Scientist: How does a nanobody grip a surface where aromatic rings and aliphatic side chains lie among amides that need hydrogen-bond partners? That is the problem at this helix-and-loop site on a bacterial C-methyltransferase domain-containing protein.

The target is: MANVSRLMYSRFQETLHYYHYTKDLLTAYLIKLYQQGEKTINIYGTGQLAEITYYAGIGTPLKLNAIISDDPSKEKFLGQQTISIENFLSQYSNYHNLSNQKIIILSTNNPERLTKEINKYKNISKNIKIINIESVLKTIT

The starting nanobody is: EVQLVESGGGLVQAGESLRLSCAASGSISSAFTMGWYRQPPGKQREGVAAIWNGGNTGYAESVKGRFAISKANAKNTVYLQMNSLRPEDTAVYYCKVTRGSKSYWGQGTQVTVSS

Colleague: Every structure and outcome here is a model's prediction, and none is measured. Residues are numbered sequentially along each chain, not by an antibody scheme.

Scientist: Binder G54, in CDR2, just grazes target N65. True or false: G54I would boost affinity.

Colleague: False; predicted affinity goes down. The variant has no reliable placement, so a lack of room for isoleucine is only a guess.

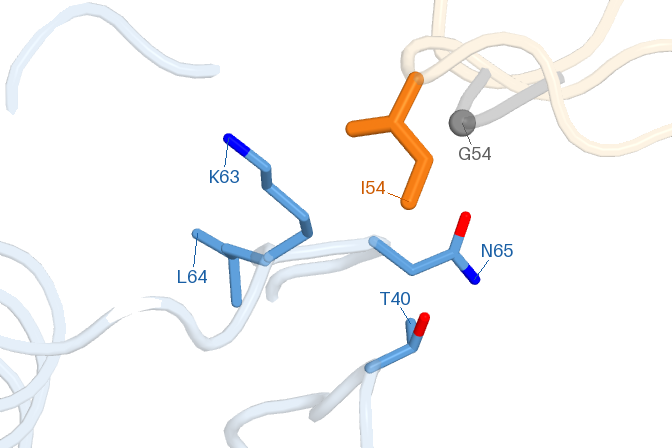
G54I near target T40, K63, L64 and N65, with the old side chain gray, the new one orange and target residues blue. These views use one predicted model apiece and draw its polar contacts as dashes; the text counts only contacts that most of the models share.

Scientist: In CDR1, T33 hydrogen-bonds to target Q91, while N56 in CDR2 rests against target Q101. Is T33V/N56E favourable?

Colleague: Yes, it is predicted to be favourable and becomes the running best. V33 packs against target Y95, and E56 touches and hydrogen-bonds to target T40, though binder W52 leaves target L98. Either mutation could supply the gain.

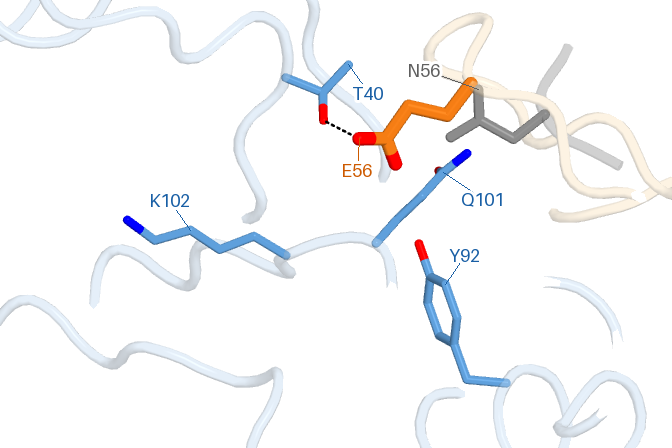
N56E with target T40, Y92, Q101 and K102.

Scientist: G54's backbone now hydrogen-bonds to target N65, and T98 in CDR3 touches and hydrogen-bonds to target Q91. Is G54Q/T98S a poorer binder than the running best?

Colleague: Yes, far poorer in the prediction, with no dependable pose. Crowding at 54 is plausible, but the two mutations cannot be separated.

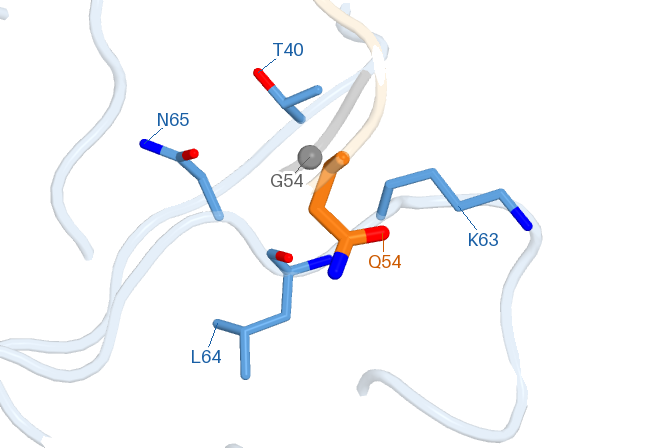
G54Q, laid onto the earlier design's pose, with target T40, K63, L64 and N65.

Scientist: W52 in CDR2 lies against target N65, Y92 and Y95. True or false: W52Y would raise affinity.

Colleague: False; computed affinity falls. Tyrosine keeps only target Y92, to which binder E56 gains a hydrogen bond. The smaller ring probably cannot span the same patch.

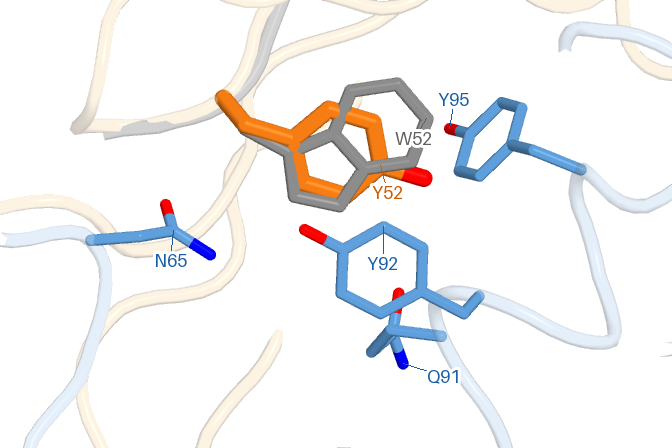
W52Y with target N65, Q91, Y92 and Y95.

Scientist: Is W52E, replacing that same ring, a favourable change?

Colleague: No, it is predicted to be strongly unfavourable, and no convincing pose emerges. A carboxylate is presumably a poor substitute for a broad ring against the target's tyrosines.

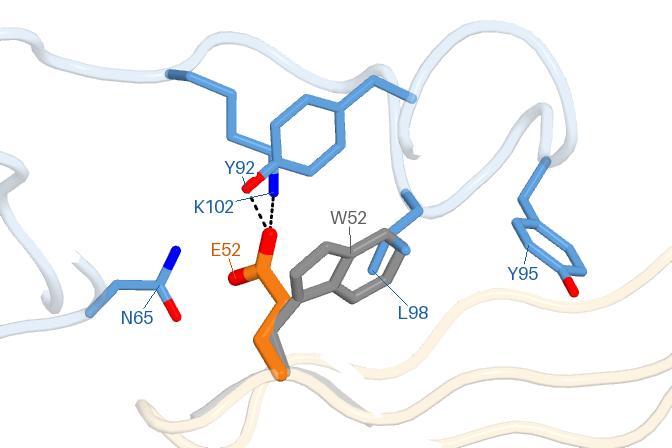
W52E with target N65, Y92, Y95, L98 and K102.

Scientist: G58 in CDR2 scarcely reaches target L98 and S99. Is the G58S variant a poorer binder?

Colleague: No, it is predicted to bind better and is carried forward. Serine meets target L98 and hydrogen-bonds to target Q101, while binder W52 gains contact with target Q91. A small hydroxyl side chain seems to fill a gap and find a partner.

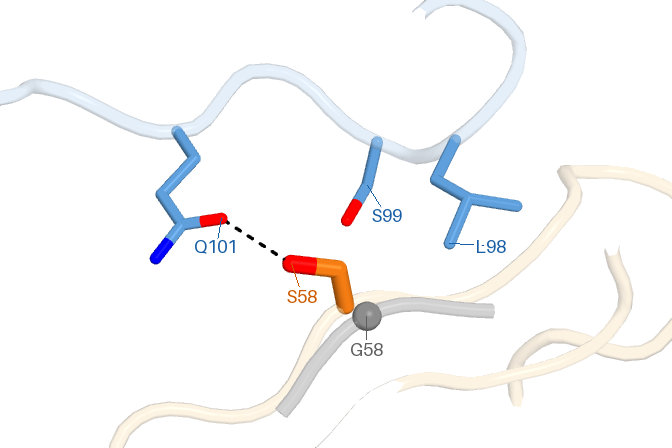
G58S with target L98, S99 and Q101.

Scientist: Binder E56 now sits against target T40 and hydrogen-bonds to both it and Q101. True or false: E56M would boost affinity.

Colleague: False; modelled affinity drops sharply. Methionine leans on target Q101, which gains a bond to the backbone of binder T57. That apparently cannot replace glutamate's polar contacts.

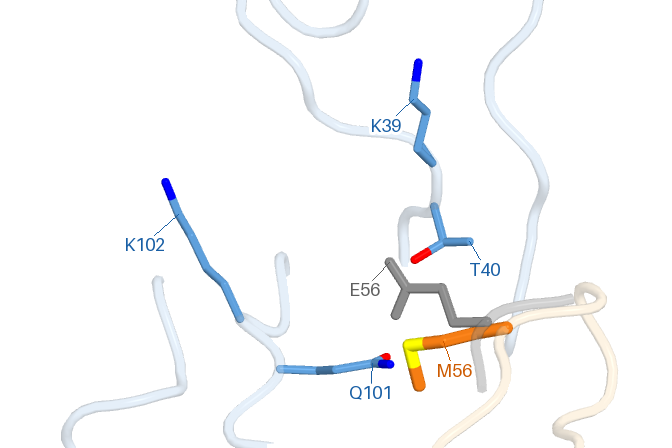
E56M with target K39, T40, Q101 and K102.

Scientist: G54 has its backbone bond to target N65, and binder S101 in CDR3 brushes target N87. Is G54T/S101Y favourable?

Colleague: No, the prediction is very unfavourable. T54 hydrogen-bonds to target Q101, and binder Y101 contacts target Q81 and I83, with a backbone bond to Q91. However, binder N53 loses its packing and backbone bond with target N65, and E56 stops packing against target T40. CDR2 may be displaced, though either mutation could be responsible.

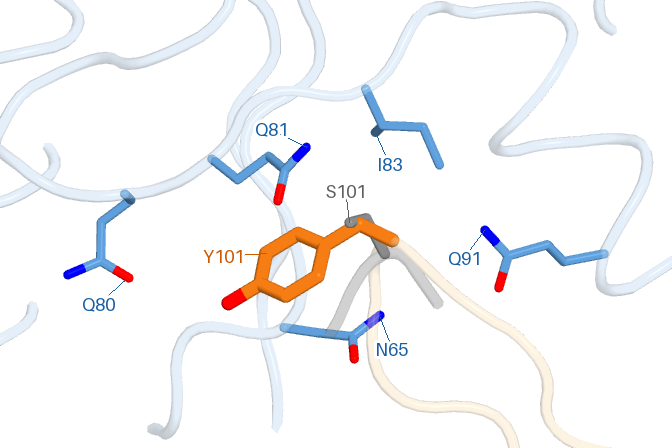
S101Y, with the old binder laid onto the new pose, beside target N65, Q80, Q81, I83 and Q91.

Scientist: F32 in CDR1 contacts target A66, I83, F88, Q91 and Y92. Is F32L a poorer binder than the running best?

Colleague: Yes, it is expected to bind more weakly. Leucine retains only target Q91, and binder E56 loses its bond to target T40. Leucine is probably too small to fill this largely hydrophobic pocket.

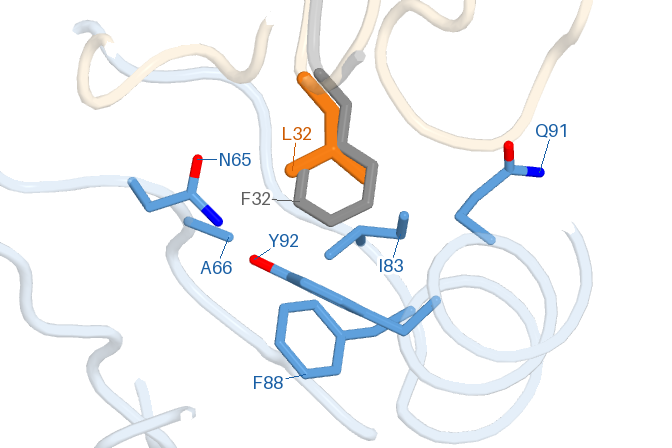
F32L with target N65, A66, I83, F88, Q91 and Y92.

Scientist: True or false: G54L, at the glycine bonded to target N65, would increase affinity.

Colleague: False; predicted affinity falls steeply, with no trustworthy pose. Every variant replacing this glycine fares worse, suggesting that the loop needs its small size or backbone freedom.

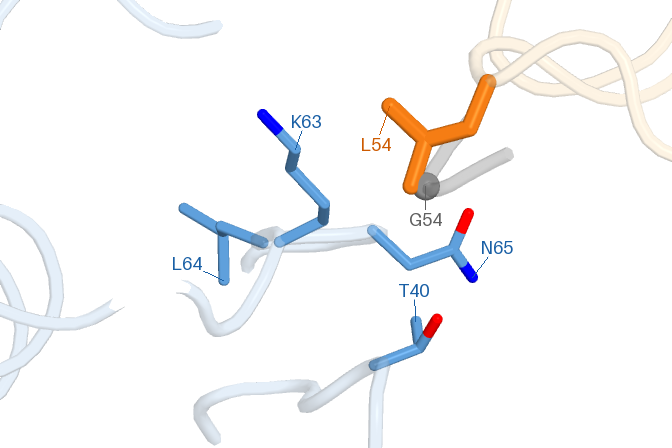
G54L with target T40, K63, L64 and N65.

Scientist: Binder S58 touches target L98 and hydrogen-bonds to target Q101. Could you say whether S58L is favourable?

Colleague: It is computed to be highly unfavourable. Leucine packs against target Y95 and L98 but gives up the hydrogen bond. Binder W52 also loses target Y95, and E56 loses target T40, so the added bulk likely dislodges its neighbours.

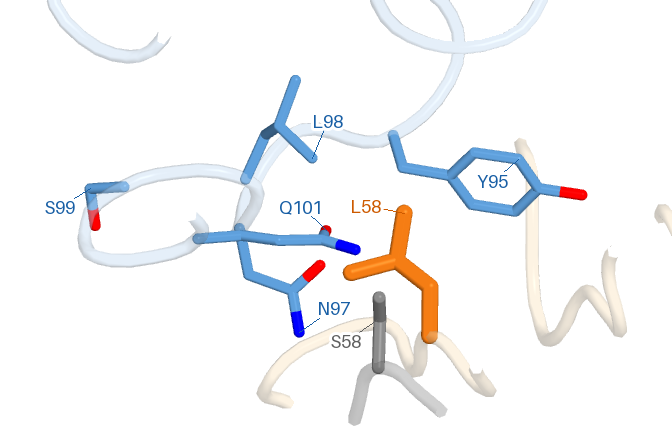
S58L with target Y95, N97, L98, S99 and Q101.

Scientist: N53 in CDR2 packs against target N65, bonds to it through its own backbone, and also hydrogen-bonds to N65's backbone. Is N53T a poorer binder?

Colleague: Yes, poorer by prediction. Threonine keeps the first two interactions but loses the third, perhaps because its hydroxyl cannot reach as far as the amide.

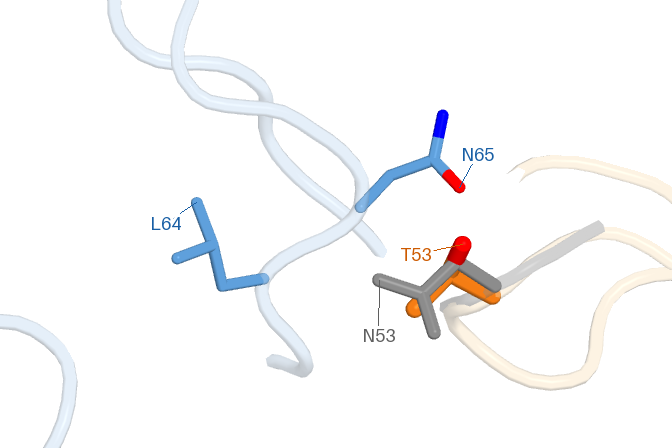
N53T with target L64 and N65.

Scientist: Binder W52 now contacts target Q91, Y92, Y95 and Q101, hydrogen-bonding to the last. True or false: W52V would boost affinity.

Colleague: False; expected affinity goes far down, and the placement is uncertain. Hydrophobicity alone seems insufficient without the ring's breadth.

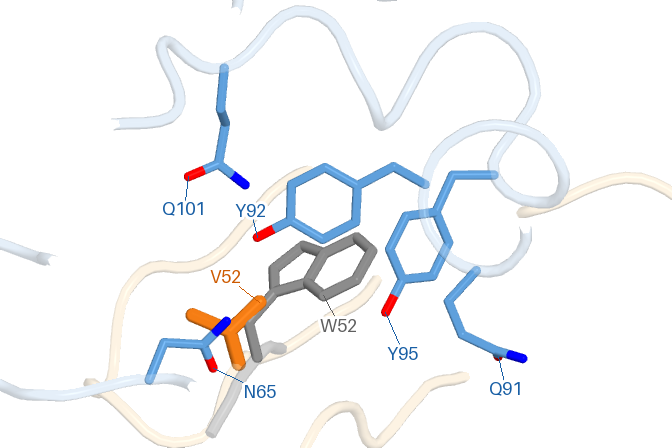
W52V with target N65, Q91, Y92, Y95 and Q101.

Scientist: Binder T98 still touches and hydrogen-bonds to target Q91. Is T98H a favourable change?

Colleague: Yes, favourable in the model, making it the running best. Histidine keeps both interactions and reaches target N87. Binder S103 gains a hydrogen bond to target Q91, although N53 stops packing against target N65. The polar ring probably covers more of the helix.

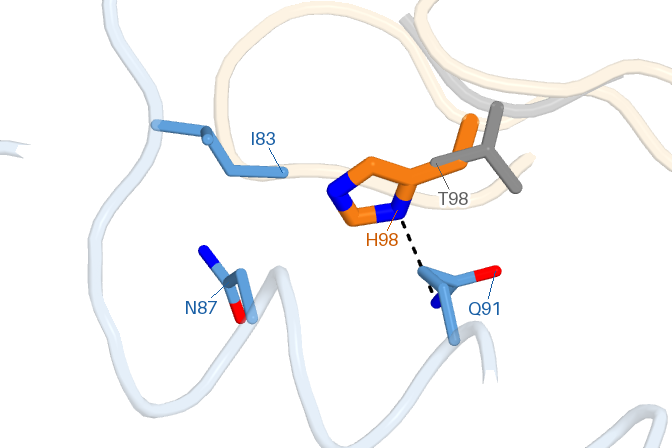
T98H with target I83, N87 and Q91.

Scientist: Binder V33 rests on target Q91 and Y95. Is V33S a poorer binder than the running best?

Colleague: Yes, predicted binding is poorer. Serine hydrogen-bonds to target Q91 but leaves Y95. Binder W52 loses its bond to target Q101, and S58 its contact with target L98. Framework Y37 rearranges against target N94, and binder N53 regains packing with target N65. Nonpolar contact with the tyrosine appears worth more than serine's bond.

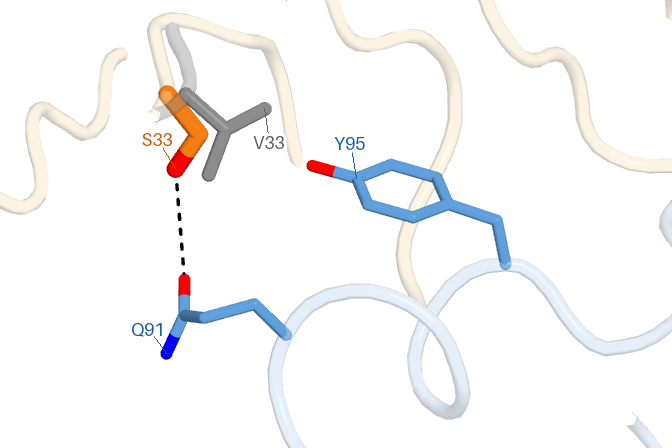
V33S with target Q91 and Y95.

Scientist: Binder N53 hydrogen-bonds to target N65, while E56 touches target T40 and bonds to it and Q101. True or false: N53L/E56N would boost affinity.

Colleague: False; predicted affinity stays about level, so the running best stands. L53 keeps its own backbone bond to target N65 and trades the other for packing. N56 holds target T40 but not Q101, and binder Y59 gains a backbone bond to target S99. The gains and losses may cancel.

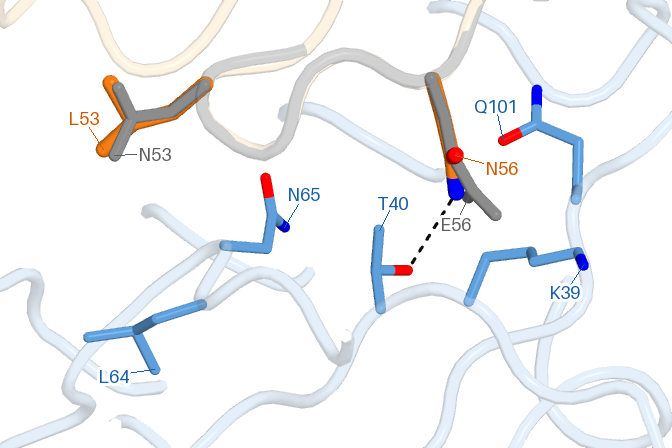
N53L/E56N with target K39, T40, L64, N65 and Q101.

Scientist: Which design is best overall?

Colleague: The one carrying T33V/N56E/G58S/T98H, which has a confidently modelled interface and is predicted to bind far better than the start.

Its sequence is: EVQLVESGGGLVQAGESLRLSCAASGSISSAFVMGWYRQPPGKQREGVAAIWNGGETSYAESVKGRFAISKANAKNTVYLQMNSLRPEDTAVYYCKVHRGSKSYWGQGTQVTVSS

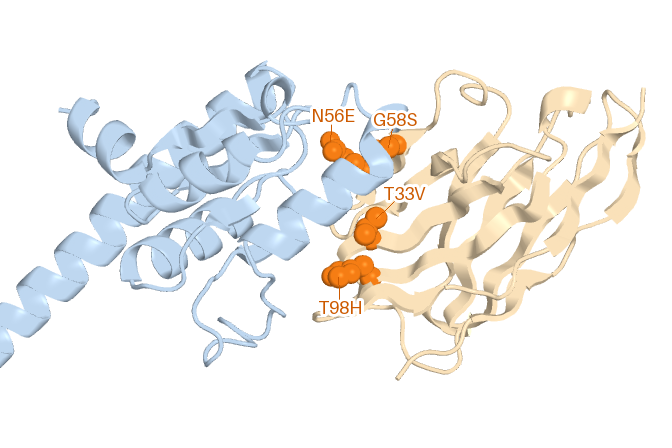
The final complex, with the target pale blue, the binder pale orange and side chains that differ from the start as orange spheres.

Scientist: What does this target want from a binder?

Colleague: The predictions favour an aromatic core, with F32 among target A66, I83, F88 and Y92, and W52 across target Q91, Y92 and Y95. Beside it, they prefer valine to serine at 33, against target Y95, and histidine at 98, against target N87 and Q91.

Along CDR2 they favour asparagine over threonine at 53 and glycine at 54, both bonded to target N65. Position 56 suits a polar partner for target T40, not necessarily a charged one, and 58 suits a small hydroxyl directed at target Q101. They argue against shrinking either aromatic residue, adding a side chain at 54, or putting bulky hydrophobic groups at 56 or 58.